# Nanobody mutations against a Bacteroides DUF4248 protein

Target, a DUF4248 domain-containing protein from Bacteroides (possibly one domain of it): MDEEFKIRVYAKVELAQLYSPYLTPEGALRKLQKWIRRNPSLSRELYRGPEGKNEQAFSKRQVELLTRYLDTP

Starting nanobody: QVQLQESGGGLVQPGGSLRLSCAASGSTFPIGRMGWYRQVPGKERELVATISIGGYTRFADSARGRFTISRGNAKNTVYLQMNNLKPEDTAVYYCWSREMSGGAVYTWGQGTQVTVSS

Modelled complex:
Amino acid sequence: MDEEFKIRVYAKVELAQLYSPYLTPEGALRKLQKWIRRNPSLSRELYRGPEGKNEQAFSKRQVELLTRYLDTP
Amino acid sequence: QVQLQESGGGLVQPGGSLRLSCAASGSTFPIGRMGWYRQVPGKERELVATISIGGYTRFADSARGRFTISRGNAKNTVYLQMNNLKPEDTAVYYCWSREMSGGAVYTWGQGTQVTVSS
């Protein structure tokens, strides 16, 4: 198994399913969003930039932030 | 506060197998990466294997191909299956875990002895 997680742009459901591979895309994303909400600093920093909450992808900046707070999937 | 309880260590002959288990309890956040380190007296604690919440694994070169790691996310339990054990695998094996929180909270277990000898 490739052990190195790449910091790059991901579709939100793509990244969410990496964290929760046995859930549906919707379930995995809902769970990831719950984890984000439980980390107020992460939530604030994730949406401080130009990226909108309704976009379907996380930017490279957002992915880096996510892995800093939640570790890599 | 997270607490880790290891089990499954013991004495085994070369070529034998052991399965280590570790259960995490008391966590405030989801348990993220879990894994195993080991320590031989007089040496630094070294990585054996880790597994992420998504199931991605990492192994030390000495364990690759002989050991497997798995987890039961519902029970926050990690398992290390050790096959074809060698005398150099003798060590205290420590469970390790990280909470999925901004503080990067890490916890170590108390360790379980694995001894590989004739």

The site on the target included helical residues Leu18, Tyr19, Trp35, Arg38 and Arg68 to Leu70, along with loop residues Met1 to Phe5, Pro21, Asn39 and the C-terminal Asp71 to Pro73. At the start, the nanobody's CDR1 lay against Trp35, Arg38, Asp71 and Thr72, its CDR2 met Trp35 and Pro73, and its CDR3 reached Tyr19, Trp35, Asn39 and Arg68 to Asp71.

All structures and binding outcomes here were computed, and none was measured. Numbering is sequential along each chain and follows no antibody scheme. Every mutation was made in the nanobody and compared with the current lead, the best design up to that round.

## Round 1: Phe29Leu

Phe29, in CDR1, packed against the target's Arg38. With leucine there, predicted affinity was lower, and the mutation was dropped. The variant could not be placed reliably on the target. A flat aromatic ring can stack against arginine, and the smaller, branched leucine probably made a poor substitute.

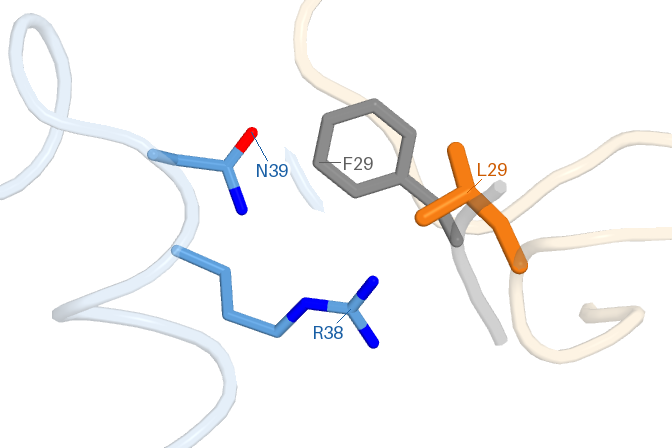
Phe29Leu beside target Arg38 and Asn39, with the old side chain in gray, the new one in orange and target residues in blue. Here and below, any dashes link polar atoms that lie close in one sampled model; some don't hold up in repeat predictions, and the text doesn't count them.

## Round 2: Gly54Asn

Gly54, in CDR2, grazed the target's Leu18, Tyr19, Pro21 and Pro73. The asparagine variant was a poorer predicted binder and was set aside. Its position on the target was uncertain. Light contact need not mean spare room, and a side chain here may have crowded those neighbours.

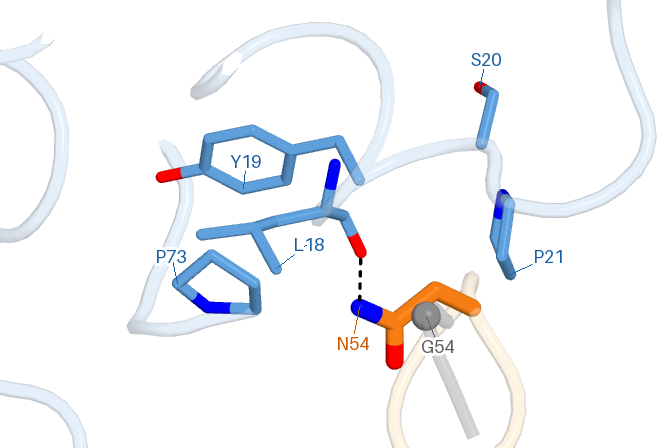
Gly54Asn near target Leu18, Tyr19, Pro21 and Pro73.

## Round 3: Thr57Arg

Thr57, in CDR2, had no lasting contact with the target. Predicted affinity increased with arginine, and this variant became the current lead. Arg57 made no lasting contact either, although the backbone of nanobody Met100 gained a hydrogen bond to target Asn39. Attraction to the target's acidic N-terminus may have helped, but the contacts offered no direct explanation.

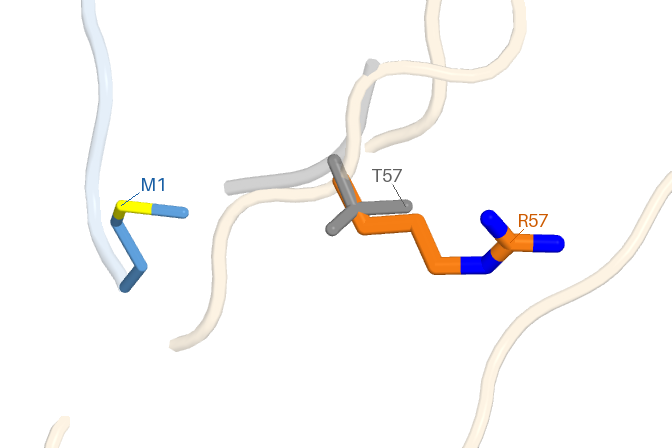
Thr57Arg with target Met1.

## Round 4: Gly54Ser/Arg58Lys/Gly102Glu

In CDR2, Gly54 brushed the target's Leu18, Tyr19, Pro21 and Pro73, and Arg58 formed a salt bridge with Glu4. The backbone of CDR3 Gly102 hydrogen-bonded to target Asn39. By the model, the triple mutant was less likely to bind, so the lead stood. No dependable arrangement emerged. Crowding at position 54 would agree with round 2, but the three effects could not be separated.

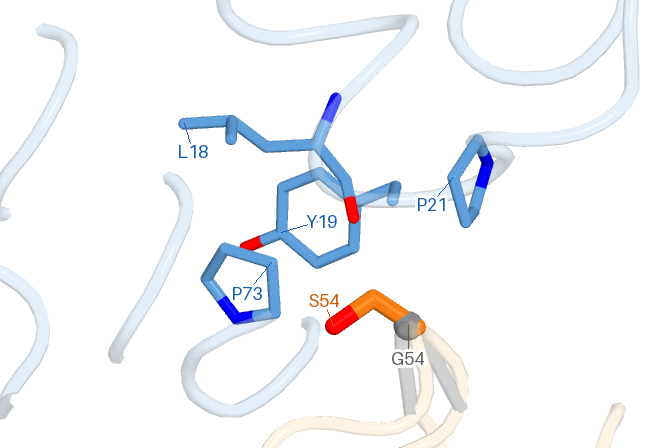
Gly54Ser among target Leu18, Tyr19, Pro21 and Pro73.

## Round 5: Ile53Val

Ile53, in CDR2, rested on the target's Trp35. Valine gave a better predicted binder, which took over as the current lead. Val53 packed against both Tyr19 and Trp35, while in CDR1, Phe29 gained contact with target Asn39 and Pro30 with Arg38. Losing one carbon may have let the loops settle closer while keeping a hydrophobic group against the aromatic rings.

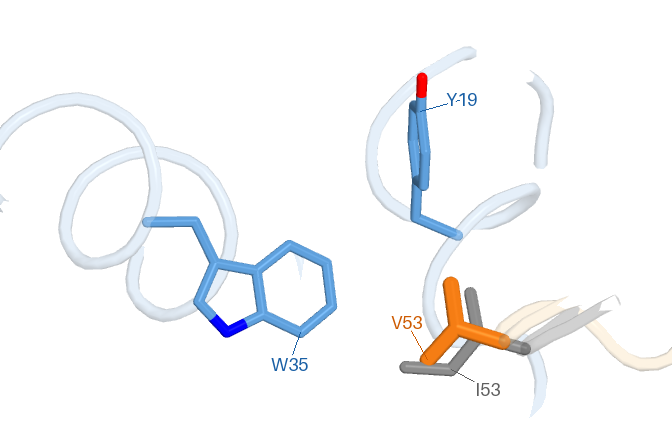
Ile53Val against target Tyr19 and Trp35.

## Round 6: Ser52Gly

Ser52, in CDR2, hydrogen-bonded to the backbone of the target's last residue, Pro73. Predicted affinity was higher with glycine, and the mutation was carried forward.

Gly52 only skimmed Thr72 and Pro73, but its neighbours rearranged. Nanobody Tyr56 left target Asp2, packed on Phe5 and made a backbone-to-backbone hydrogen bond with Pro73, while nanobody Arg33 gained packing on Asp71. Arg58 lost its salt bridge to target Glu4, and Arg98 its hydrogen bond to Tyr69. Removing the side chain probably let the target's C-terminus nestle against the CDR2 backbone, outweighing those losses.

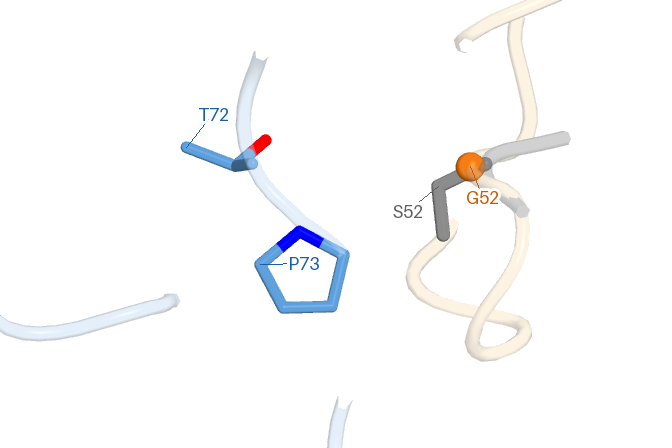
Ser52Gly next to target Thr72 and Pro73.

## Round 7: Phe59Leu

Phe59, at the end of CDR2, hydrogen-bonded through its backbone to target Asp2. Leucine left predicted affinity about the same, and the lead was kept. Leu59 made the same bond, as one might expect of a contact that did not use the side chain.

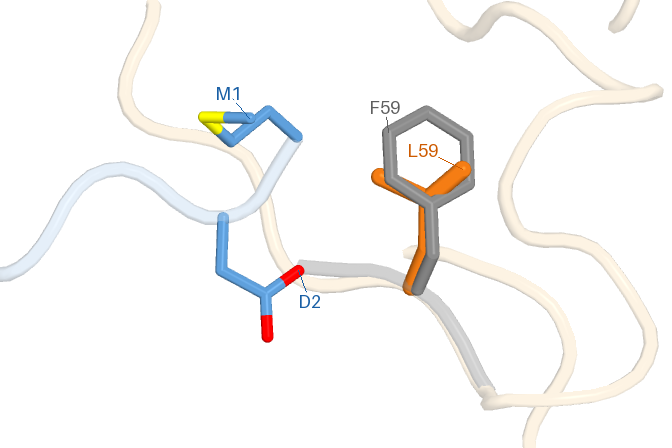
Phe59Leu near target Met1 and Asp2.

## Round 8: Ser101Gly

Ser101, in CDR3, shared a backbone-to-backbone hydrogen bond with target Tyr69. Predicted affinity decreased sharply with glycine, which was not retained. Gly101 made only glancing contact with Asn39 and Tyr69, and nanobody Phe29 lost its packing on Asn39. Although the missing bond belonged to the backbone, serine probably helped hold the loop in the shape needed to make it.

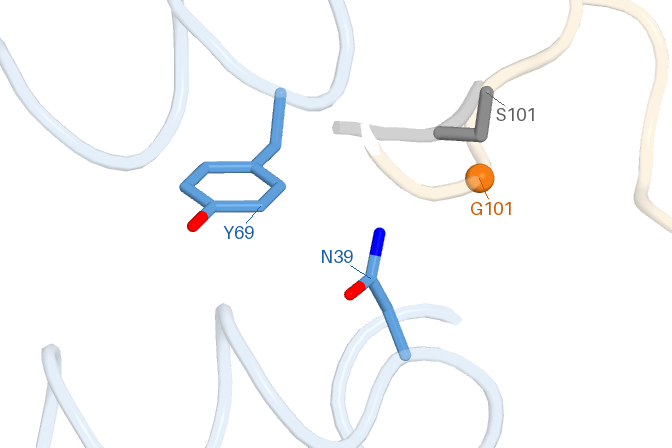
Ser101Gly with target Asn39 and Tyr69.

## Round 9: Gly54Gln

In the current lead, the backbone of Gly54 hydrogen-bonded to that of target Pro73. The glutamine variant was far less likely to bind, by the model, and was discarded. No trustworthy complex was obtained. As with asparagine, the likely trouble was a lack of space, or a backbone turn that only glycine adopts easily.

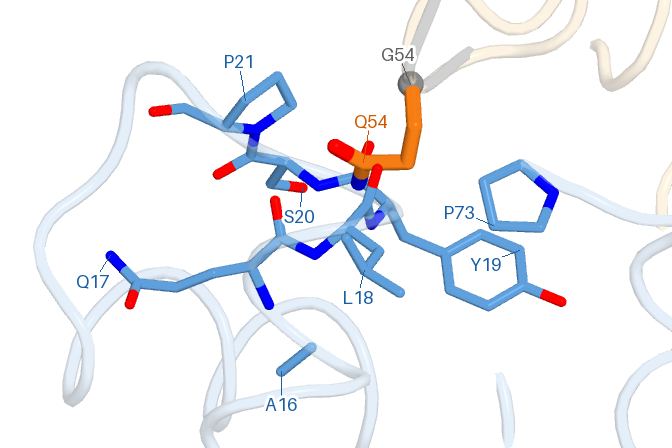
Gly54Gln laid onto the earlier design's pose, near target Leu18, Tyr19, Pro21 and Pro73.

## Round 10: Gly52Ile

Gly52 lightly touched the target's Thr72 and Pro73. Isoleucine made a much poorer predicted binder, leaving the lead unchanged. The model found no convincing placement for it. Glycine, serine and isoleucine fared progressively worse at this position, suggesting that bulk took up room needed by the target's C-terminus.

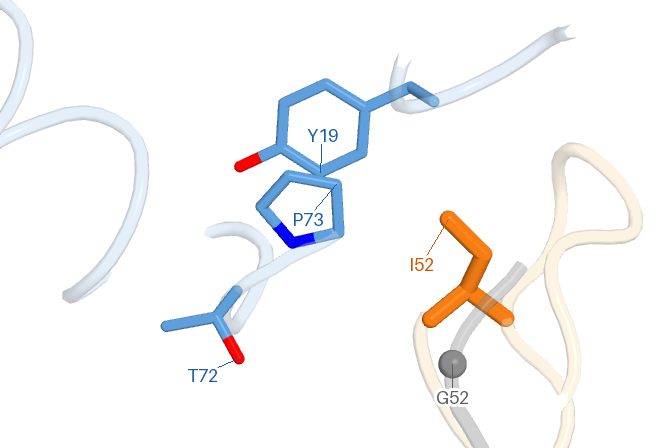
Gly52Ile beside target Tyr19, Thr72 and Pro73.

## Round 11: Gly54Thr/Tyr56Lys/Arg98Thr

Gly54 and Tyr56 both made backbone hydrogen bonds with target Pro73, and Tyr56 also packed against Glu3, Glu4, Phe5 and Pro73. CDR3 Arg98 lay against target Asp71, formed a salt bridge with it and hydrogen-bonded to the Arg68 backbone. Predicted affinity was far lower for the combination, and it went no further. The binding geometry was unresolved. A glycine, an aromatic ring and a charge pair had gone at once, so no single mutation could be blamed.

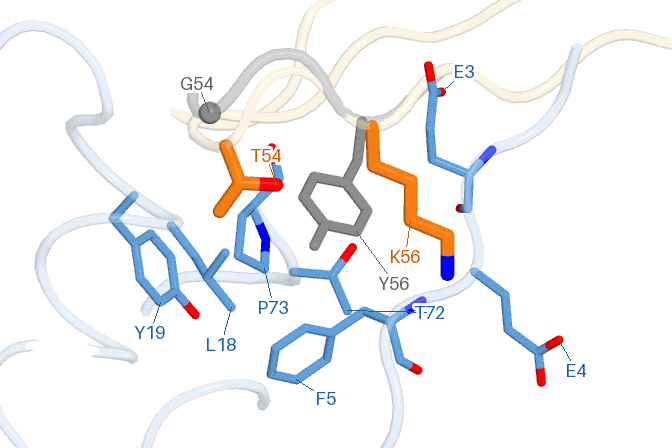
Gly54Thr/Tyr56Lys laid onto the earlier design's pose, with target Glu3 to Phe5, Leu18, Tyr19, Thr72 and Pro73.

## Round 12: Arg98Ile

Arg98 paired with the target's Asp71, packed against it and reached the backbone of Arg68. Isoleucine caused a large decrease in predicted affinity and was rejected. The variant had no well-defined position on the target. A short hydrocarbon side chain can supply neither charge nor hydrogen bonds, and it probably left this polar patch unsatisfied.

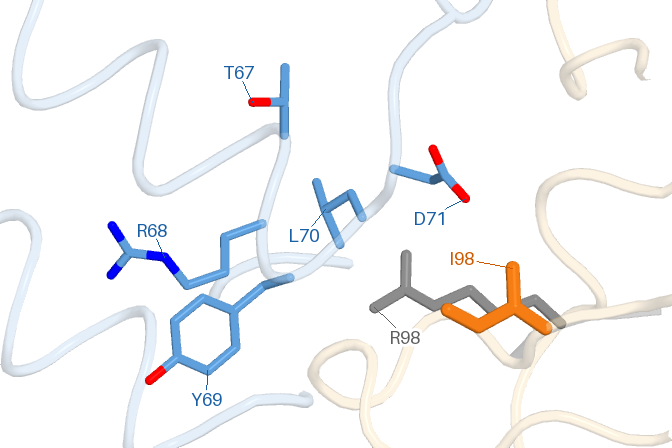
Arg98Ile facing target Thr67 to Asp71.

## Round 13: Val53Ile/Ser101Asn/Gly102Pro

Val53 packed on the target's Tyr19 and Trp35, Ser101 made its backbone bond with Tyr69, and Gly102 grazed Asn39 and Tyr69. The resulting design was a far poorer predicted binder and did not replace the lead.

Ile53 kept both aromatic contacts and Pro102 packed on Asn39 and Tyr69, but Asn101 lost the backbone bond. Nanobody Arg33 and Arg98 also lost their salt bridges to target Asp71, despite gaining other hydrogen bonds. A reshaped CDR3 was a plausible cause, though no mutation was isolated.

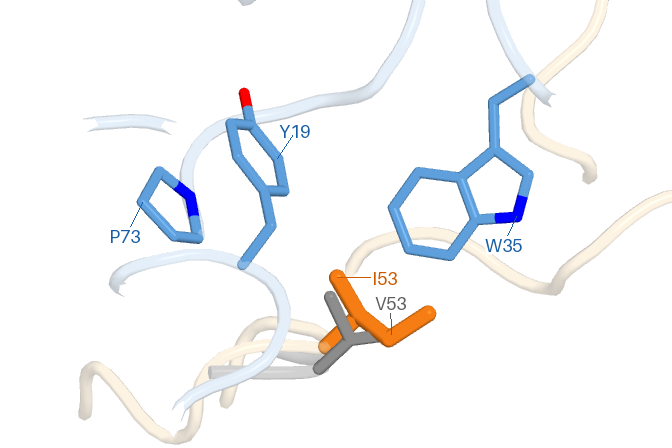
Val53Ile with target Tyr19, Trp35 and Pro73.

## Round 14: Phe59Trp

Phe59 contacted target Asp2 through a backbone hydrogen bond. With tryptophan, the design was about as likely to bind, by the model, so phenylalanine stayed. Trp59 made a backbone bond with Met1 and packed on Glu3. The salt bridge to Asp2 passed from nanobody framework Arg64 to Arg58, and Arg64 packed on Met1. The target's N-terminus seemed able to swap partners with little net effect.

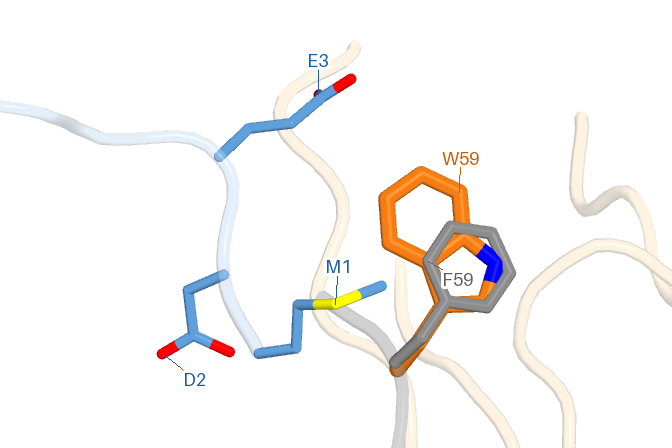
Phe59Trp alongside target Met1, Asp2 and Glu3.

## Round 15: Tyr56Leu/Gly103Ser/Tyr106Pro

Tyr56 packed against the target's Glu3, Glu4, Phe5 and Pro73 and made a backbone bond with Pro73. Gly103 and Tyr106, in CDR3, had no persistent target contact. Together the mutations increased predicted affinity, and all three entered the current lead.

Leu56 kept the packing on Glu3 and Phe5 and the bond to Pro73, while Ser103 and Pro106 still made no persistent contact. Nanobody Arg33 exchanged its salt bridge with target Asp71 for a hydrogen bond from its own backbone, and Arg98 lost its bond to Arg68. The contacts did not explain the gain. A better fit at position 56 or a stiffer CDR3 could have contributed.

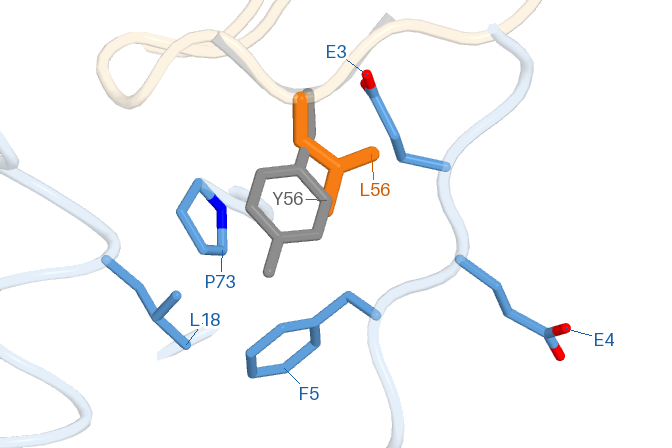
Tyr56Leu among target Glu3, Glu4, Phe5, Leu18 and Pro73.

## Round 16: Val53Ile

Val53 still sat against the target's Tyr19 and Trp35. Restoring isoleucine made little difference to predicted affinity, and valine was retained. Ile53 kept Trp35, lost Tyr19 and gained a backbone bond with Pro73. In CDR3, Met100 picked up target Tyr19 and Gly102 made a backbone bond with Tyr69. These exchanges may have balanced out, and valine's advantage in round 5 apparently depended on the surrounding sequence.

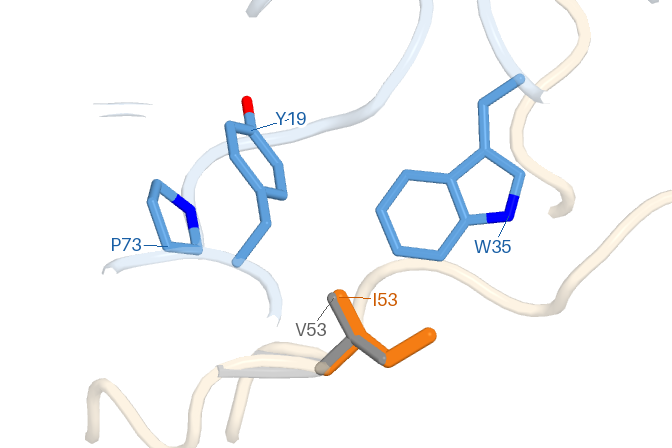
Val53Ile near target Tyr19, Trp35 and Pro73.

## Round 17: Arg98Thr

Arg98 formed a salt bridge with target Asp71. The threonine variant was less likely to bind, by the model, and was not kept. Thr98 hydrogen-bonded to Asp71, but nanobody Arg33 lost its backbone bond to that residue. A neutral hydroxyl seemed to replace the charge pair only in part. The penalty was milder than for isoleucine, although the two were tested in different leads.

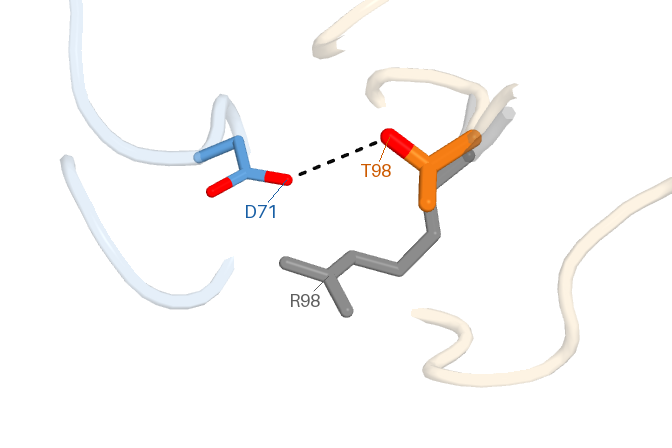
Arg98Thr opposite target Asp71.

## Round 18: Phe59Leu

Phe59 now packed on target Met1 as well as making its backbone bond to Asp2. Predicted affinity was essentially unchanged with leucine, and the lead stood. Leu59 held neither contact steadily, which suggested that they contributed little.

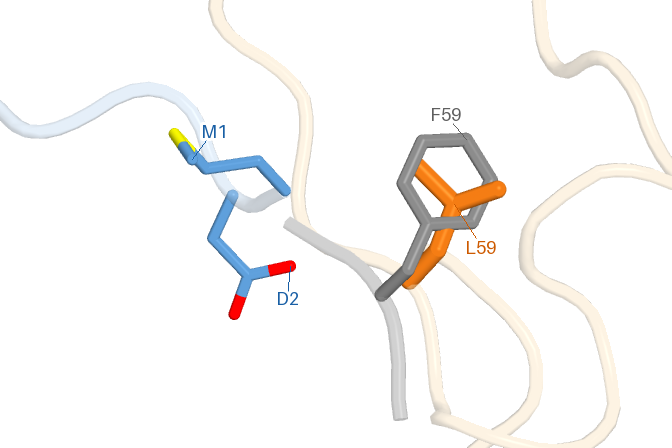
Phe59Leu with target Met1 and Asp2.

## The final design

The best design overall came from round 15: QVQLQESGGGLVQPGGSLRLSCAASGSTFPIGRMGWYRQVPGKERELVATIGVGGLRRFADSARGRFTISRGNAKNTVYLQMNNLKPEDTAVYYCWSREMSGSAVPTWGQGTQVTVSS

It carried Ser52Gly/Ile53Val/Tyr56Leu/Thr57Arg/Gly103Ser/Tyr106Pro and was a far better predicted binder than the starting nanobody, with a confidently modelled interface. Arg57, which had no lasting contact when introduced, now formed a salt bridge and backbone hydrogen bonds with target Glu3.

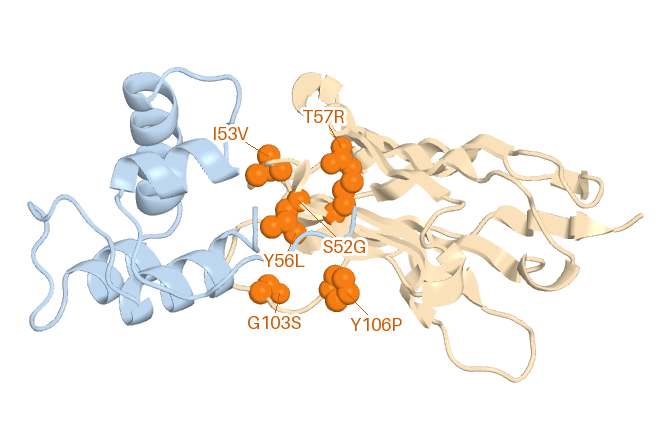
The final complex, with the target in pale blue, the nanobody in pale orange and side chains that differ from the start as orange spheres.

## What the predictions favored against this target

The predictions favored an uncrowded CDR2 around the target's C-terminus. Glycine did best at nanobody positions 52 and 54, and the backbones of Gly54, Gly55 and Leu56 bonded to target Pro73. Hydrophobic side chains covered the nearby aromatics, with valine or isoleucine at 53 on Trp35 and leucine at 56 on Phe5. Nanobody Pro30 and Met100 also packed on Trp35, but were never varied.

Arginine was preferred at 98, opposite target Asp71, and at 57, near Glu3. The untested nanobody Arg33 also engaged Asp71 and Thr72. Phenylalanine at 29 suited target Arg38 better than leucine did, and serine at 101 appeared to support the backbone bond to Tyr69. Position 59 accepted phenylalanine, leucine or tryptophan about equally.

The changes to avoid, by these predictions, were bulk at 52, any of the tested side chains at 54, loss of the positive charge at 98, and CDR3 mutations that broke the bond between position 101 and target Tyr69.